Mutating a minibinder against a methyl-accepting chemotaxis protein

The target is a methyl-accepting chemotaxis protein from Gammaproteobacteria.

Target sequence: NASNSSMANSDEQSNRTNSVAAAINELGAAAQEIARNAADASHHASDANHQAEDGKQVVEQTIRAMNELSEKISASCANIEALNSRTVNIGQILEVIKGISEQTNLLALNAAIEAARAGEAGRGFAVVADEVRGLAQRTQQSTAEIEGLIQRLQQGAGEAAERLE

Starting binder: MEERARRRLREALGDDDEAIEFHMRIFRRIVRYHRRQFERLLERLRREHPDNPLAYRVVLYLYRKLFFP

Co-folded model of the target and the binder:
């Protein structure tokens, strides 16, 4: 009968309408969850961007500090090279001074020989020979002290140059 | 150095001041020769190595230490 068929169609349409309404509500809840997750992702992206910018600035500061240090190291290396070049001649000069001391020793020896030949009259020459020999020995000792200092300076300069490499 | 040499000469020669001064003249002449060699070296360094003041300062230090303590 048409009345019963019309009622059954109305009931089926009402059930489908309720199911669609429930699906719309679930979609609305899902849309709200998506919006919240998108906002959270946006905040995390913003934080990551700030951290990257801070990191970039630290790297840039580090590079500038490294360049300044590199310039100071280059200046230090140049100073060490100049010091090493100037110390080369000191060894030659110390050999000249050793030669002067040897000549003075010969003068002392000659004075001692004359003292021996003169006997008692030569006692004054013996004192002169001893004092001249003392001067030559002090010259040689002071020269040896300078040689030691130069060797330690050259060793220290070599160690500094190695550390700057 | 001059005072020590004179003292030792008096010990060896007694109070003969004329003999002491004769030997002191010989001693001073040899010391002057030794000193002059340093002075010539200083002049040579200034002339031939003007760009190496460290070498000049080393010789000057030795010169002062030995003759002007």
């Amino acid at each position: 009968n048409a009345s019963n068929s019309s009622m059954a169609n109305s009931d089926e349409q009402s059930n489908r309408t309720n199911s669609v309404a429930a699906a719309i509500n679930e979609l609305g809840a899902a849309a709200q969850e998506i919006a919240r997750n998108a906002a959270d992702a946006s905040h995390h992206a913003s934080d990551a961007n700030h951290q990257a910018e801070d990191g970039k600035q630290v790297v840039e500061q580090t590079i500038r500090a490294m360049n300044e240090l590199s310039e100071k190291i280059s200046a230090s290396c140049a100073n060490i090279e100049a010091l090493n070049s100037r110390t080369v001649n000191i060894g030659q000069i110390l050999e000249v001074i050793k030669g002067i001391s040897e000549q003075t020793n010969l003068l002392a020896l000659n004075a001692a020989i004359e003292a021996a030949r003169a006997g008692e009259a030569g006692r004054g020459f013996a004192v002169v020979a001893d004092e001249v020999r003392g001067l030559a020995q002090r010259t040689q000792q002071s020269t040896a002290e300078i040689e030691g200092l130069i060797q330690r300076l050259q060793q220290g300069a070599g160690e500094a140059a190695e550390r700057l490499e | 150095m001059e005072e020590r040499a004179r003292r030792r000469l008096r010990e060896a020669l007694g109070d003969d001041d004329e003999a002491i001064e004769f030997h002191m003249r010989i001693f001073r002449r040899i010391v002057r020769y030794h000193r002059r060699q340093f002075e010539r070296l200083l002049e040579r360094l200034r002339r031939e190595h003007p760009d190496n003041p460290l070498a000049y300062r080393v010789v000057l230090y030795l010169y002062r230490k030995l003759f002007f303590p």

All structures and effects on binding described here come from computational prediction, and none has been measured.

Problem: The starting binder, as parent, receives Ile26→Asn, Asp51→Lys and Lys65→Ala. Ile26 rests on target Phe125, Asp51 has a backbone hydrogen bond to target Arg86, and Lys65 forms a salt bridge with target Glu145. How does the variant fare?

Solution: Predicted binding is far weaker, so the parent stays. Lys51 keeps the backbone bond, but Asn26 and Ala65 make no lasting contact, and binder His34 loses its hydrogen bond to target Thr104. Lost nonpolar packing and the missing charge pair may both contribute.

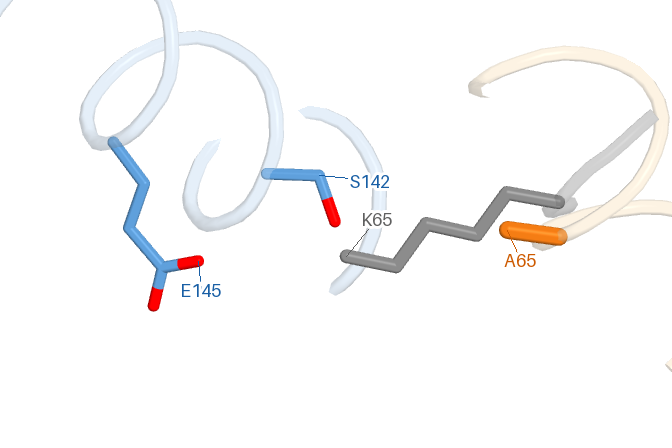
Lys65→Ala beside target Ser142 and Glu145, with the old side chain gray, the new one orange and target residues blue. Throughout, dashed lines are the polar contacts of just the one model drawn; the text counts only contacts that most of the models share.

Problem: Binder Arg4 pairs with target Glu131, His23 lies against target Gly124, Phe125 and Val128, and Tyr61 grazes target Ile146. What follows from Arg4→Val, His23→Glu and Tyr61→Asp together?

Solution: The combination is computed to be unfavorable and is dropped. Val4 cannot form the salt bridge, Glu23 loses Phe125, and Asp61 has no stable partner. An acid against a nonpolar patch is plausibly costly, though no single mutation can be blamed.

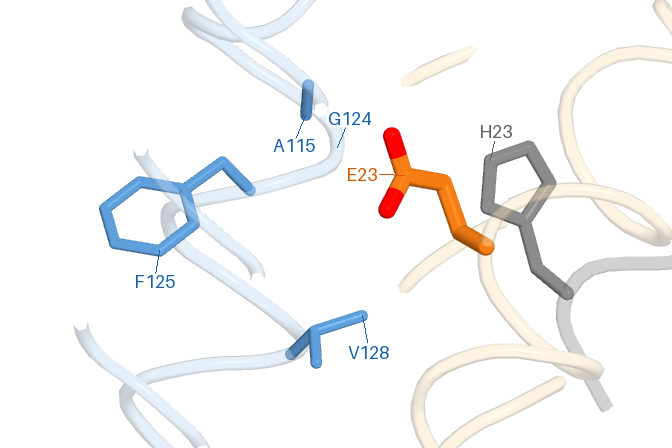
His23→Glu with target Ala115, Gly124, Phe125 and Val128.

Problem: Ile26, in the binder's second helix, contacts target Phe125. What does Ile26→Val do?

Solution: Predicted binding is essentially unchanged, and Ile26 stays. Valine still reaches the ring, suggesting that a slightly smaller branched hydrophobic side chain suffices.

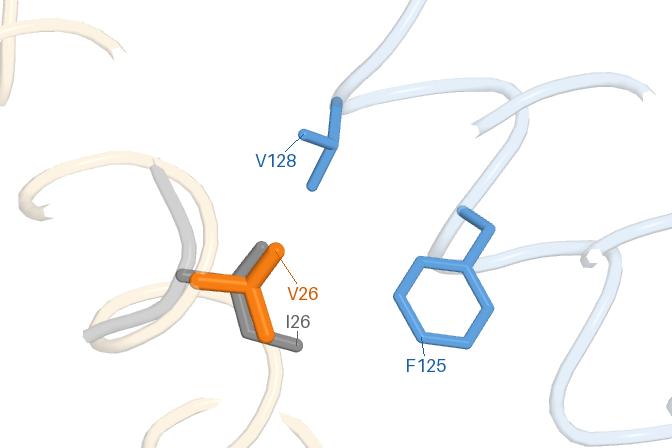
Ile26→Val near target Phe125 and Val128.

Problem: His49 sits in a binder loop without consistent target contact. Does His49→Ser matter?

Solution: The mutation is computed to be neutral and is not kept. Serine makes no lasting contact either, so there is probably little to lose here.

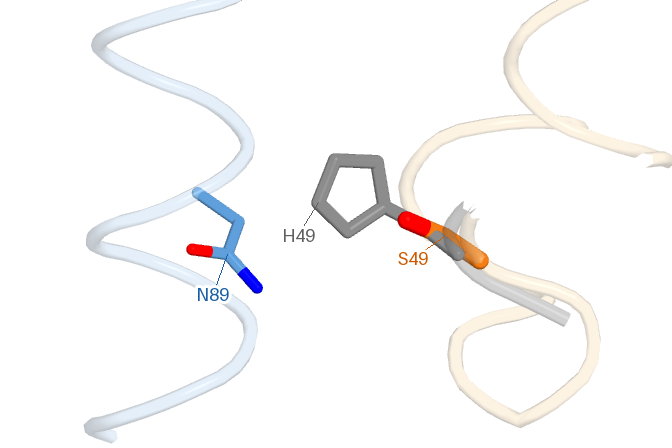
His49→Ser shown with target Asn89.

Problem: A variant combines Arg8→Lys, Leu9→Met and Leu41→Arg. In the parent, Arg8 bridges to target Asp130 and Glu131, Leu9 meets target Gly124 and Val127, and Leu41 covers target Val96 and Ile97. What is the effect?

Solution: These mutations are predicted to diminish binding and are discarded. Lys8 retains only Glu131, Met9 retains only Val127, and Arg41 shifts to target Ile93. Reduced charge pairing and poorer hydrophobic cover are both possible causes.

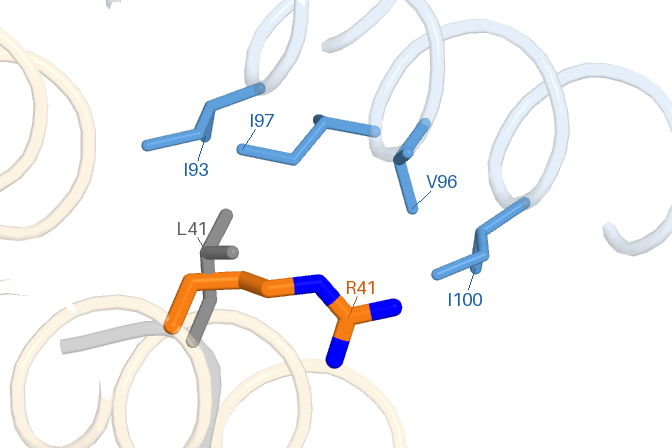
Leu41→Arg among target Ile93, Val96, Ile97 and Ile100.

Problem: What happens when Leu41→Ala alone alters the second-helix side chain that lies on target Val96 and Ile97?

Solution: Predicted binding is weaker, and Leu41 remains. Alanine leaves both residues and only brushes target Ile93. A new hydrogen bond from binder His49 to target Asn89 does not make up the difference. Position 41 seems to need nonpolar bulk, which also fits the arginine variant.

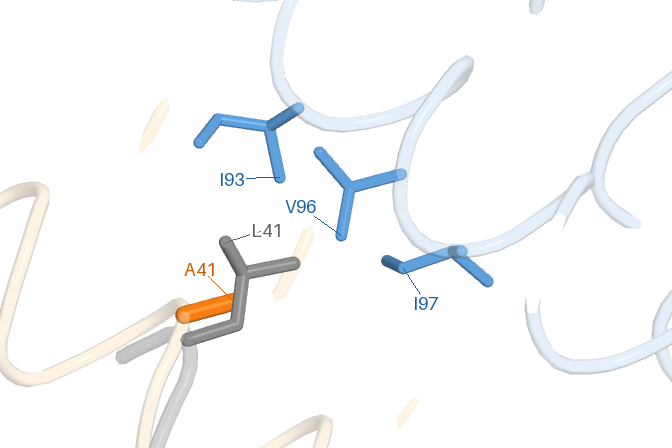
Leu41→Ala with target Ile93, Val96 and Ile97.

Problem: Binder Arg4 forms a salt bridge with target Glu131, Tyr33 hydrogen-bonds to target Gln103 and leans on target Leu107, and Leu54 contacts target Ile90. How do Arg4→His, Tyr33→Arg and Leu54→Glu, one in each helix, change matters?

Solution: Together they are predicted to boost binding, and this variant becomes the parent. His4 hydrogen-bonds to Glu131, Arg33 skims Leu107, and binder Gln37 takes over the bond to Gln103. Glu54 forms a salt bridge with target Arg86. The new polar pairings may explain the gain, but their separate shares are unknown.

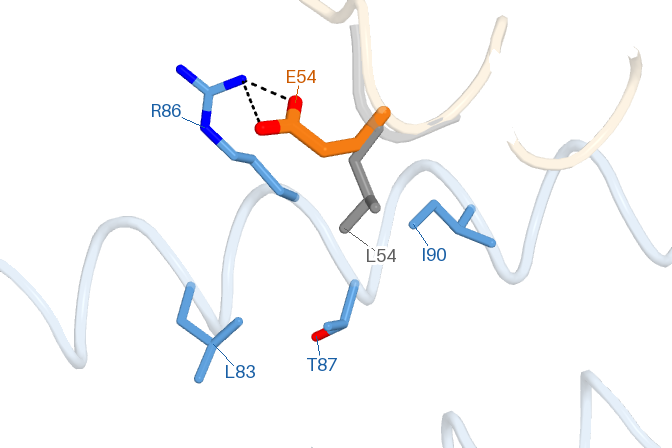
Leu54→Glu near target Leu83, Arg86, Thr87 and Ile90.

Problem: In the new parent's first helix, Arg8 forms salt bridges with target Asp130 and Glu131. What comes of Arg8→Asp?

Solution: The reversal is computed to be unfavorable, so Arg8 is retained. The bridges vanish and Asp8 sits close to Glu131, likely replacing attraction with repulsion.

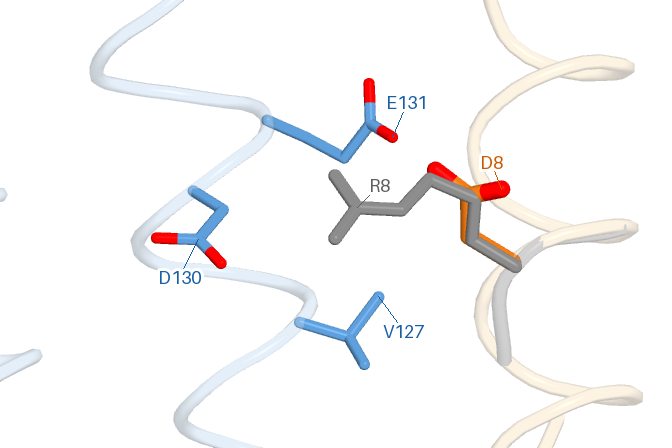
Arg8→Asp beside target Val127, Asp130 and Glu131.

Problem: Leu62, in the binder's third helix, rests against target Ser142 and Ile146. How does Leu62→Lys compare with the parent?

Solution: Predicted binding is much weaker, and the variant is set aside. Lys62 keeps Ser142 but loses Ile146. Binder Tyr61 also comes off Ile146, and binder Lys65 loses its bridge to target Glu145. A charge at this largely nonpolar spot appears to unsettle the neighboring contacts as well.

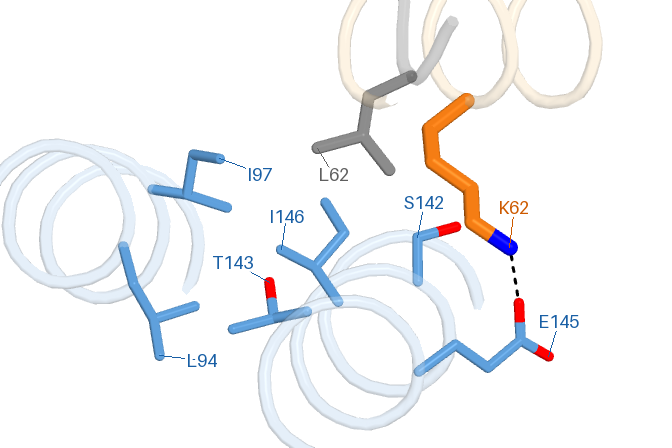
Leu62→Lys with target Leu94, Ile97, Ser142, Glu145 and Ile146.

Problem: Leu45, in the binder's second helix, touches target Ile93. What is expected of Leu45→Val?

Solution: Predicted binding is stronger, and Val45 is carried forward in the new parent. Valine still contacts Ile93, while Asn52 in the binder's loop gains a hydrogen bond to the backbone of target Arg86. The shorter side chain may let this end of the binder settle more comfortably.

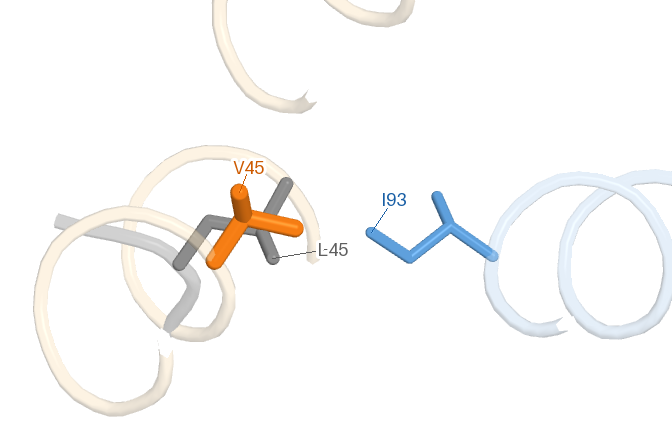
Leu45→Val next to target Ile93.

Problem: In this parent, Glu54 of the third helix only grazes target Arg86 and Ile90. Does Glu54→Gln shift the prediction?

Solution: Predicted binding is about the same, and Glu54 stays. Gln54 keeps a light touch on Ile90. With the earlier salt bridge no longer evident in the parent, the negative charge seems dispensable.

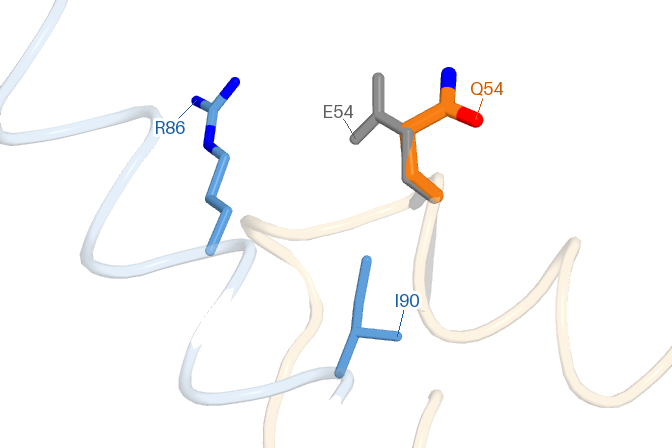
Glu54→Gln with target Arg86 and Ile90.

Problem: Phe22, in the binder's second helix, makes marginal contact with target Phe125. What results from Phe22→Met?

Solution: The computed effect is negligible, and the parent is kept. Met22 has no persistent contact, which suggests that the glancing encounter between the rings contributes little.

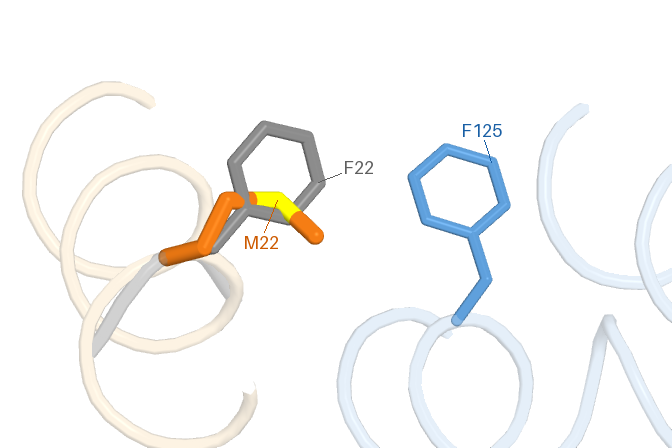
Phe22→Met near target Phe125.

Problem: Leu9, in the binder's first helix, lies on target Gly124 and Val127. How does Leu9→Phe fare?

Solution: Predicted binding holds level, and Leu9 remains. Phe9 keeps both partners and adds target Val128, but binder His23 loses target Phe125 and binder Met1 loses target Leu135. The gains and losses may cancel.

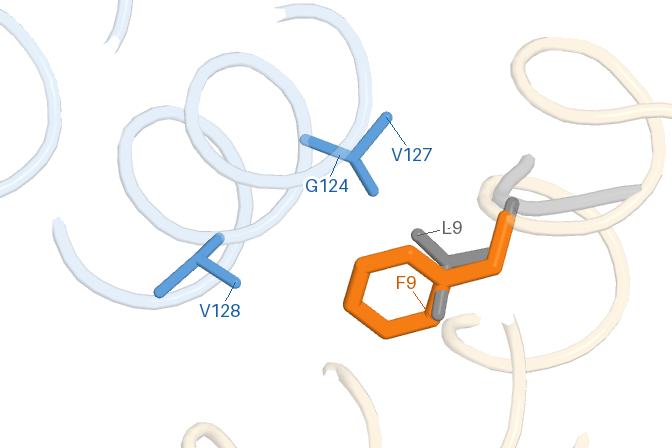
Leu9→Phe beside target Gly124, Val127 and Val128.

Problem: Binder Glu54 still lies at the fringe of target Arg86 and Ile90. What does Glu54→Arg bring?

Solution: It is predicted to diminish binding and is not adopted. Arg54 only skims Ile90, and the losses elsewhere include packing between binder His34 and target Thr139. Since glutamine is tolerated here, a positive charge near Arg86 is a likelier cause than removal of the acid.

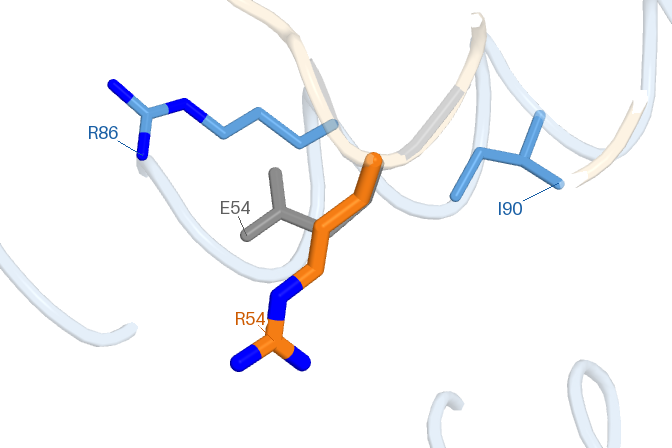
Glu54→Arg shown with target Arg86 and Ile90.

Problem: The binder's loop residue His49 now hydrogen-bonds to target Asn89. What is the effect of His49→Tyr?

Solution: The change is computed to be neutral, so His49 stays. Tyr49 lies against target Asn89 and Ile93 and hydrogen-bonds to target Gln92. These contacts do not explain the lack of gain, though the serine result also points to a tolerant position.

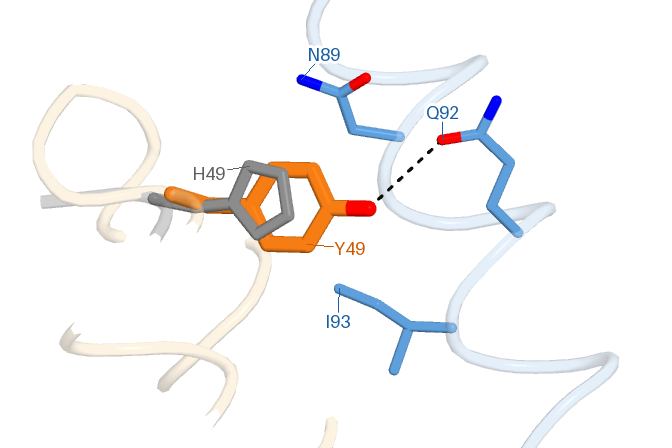
His49→Tyr with target Asn89, Gln92 and Ile93.

Problem: Val59, in the binder's third helix, is just within reach of target Ile93 and Ile97. How does Val59→Glu turn out?

Solution: It is computed to be strongly unfavorable and is rejected. Glu59 presses more closely on both isoleucines, while other contacts disappear, including that of binder His34 with target Ile100. Burying a carboxylate among hydrocarbon side chains probably costs far more than the closer packing returns.

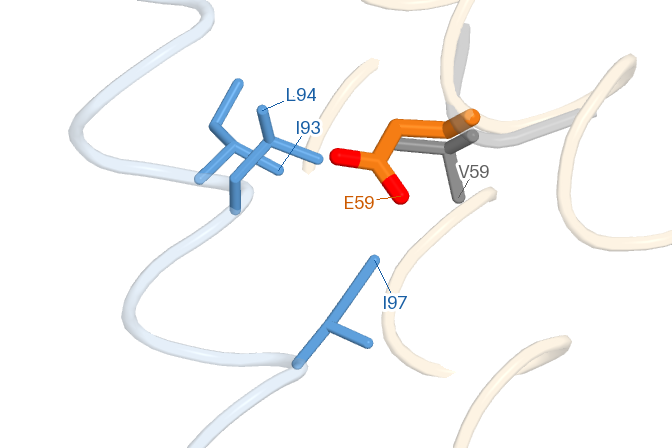
Val59→Glu among target Ile93, Leu94 and Ile97.

Problem: A variant carries Ala12→Met, Val58→Tyr and Tyr61→Met. In the parent, Ala12 has a backbone hydrogen bond to target Arg123, Val58 contacts target Ile90 and Ile146, and Tyr61 also rests on Ile146. What is the outcome?

Solution: Predicted binding is far weaker, and the parent stands. Met12 keeps the bond and adds packing on target Arg123 and Val127. However, binder Tyr58 and Leu62 lose Ile146, Met61 scarcely reaches it, and binder Lys65 parts from target Glu145. The bulky tyrosine may wedge the third helix away, although this variant cannot isolate that effect.

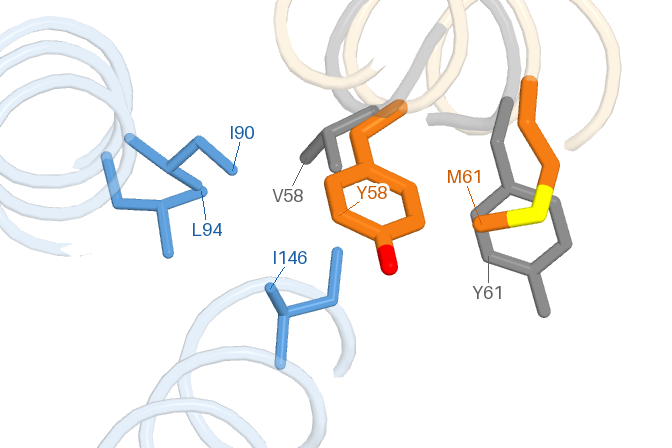
Val58→Tyr and Tyr61→Met with target Ile90, Leu94 and Ile146.

The best design overall carries Arg4→His, Tyr33→Arg, Leu45→Val and Leu54→Glu, and its predicted binding is far stronger than that of the starting binder, with a confidently modelled interface.

Final binder: MEEHARRRLREALGDDDEAIEFHMRIFRRIVRRHRRQFERLLERVRREHPDNPEAYRVVLYLYRKLFFP

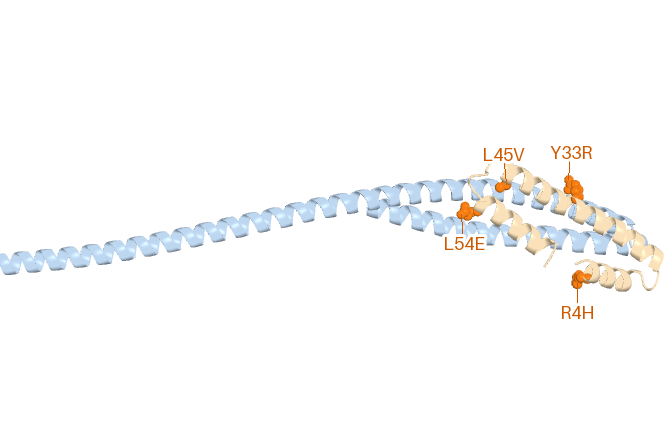
The whole final complex, with the target pale blue, the binder pale orange and side chains that differ from the start as orange spheres.

The predictions favor a binder that covers the target's Ile90, Ile93, Val96, Ile97 and Ile146 with nonpolar side chains of fitting size: leucine at binder positions 41 and 62, and valine at 45, 58 and 59. Around target Gly124 to Val128 there is more latitude, with leucine or phenylalanine at binder position 9 and isoleucine or valine at 26. Binder Phe27, His34 and Phe38 occupy the middle of the modelled interface, with His34 hydrogen-bonding to target Thr104 and Thr139, but no variant tests them.

Among polar positions, the predictions favor binder Arg8 facing target Asp130 and Glu131, and glutamate or glutamine at binder position 54 near target Arg86. The bridge from binder Lys65 to target Glu145 also seems worth keeping, though its loss always accompanies other changes. They argue against charges in the hydrophobic patch, like charges facing each other, shrinking Leu41 to alanine, and changes that draw the third helix off target Ile146.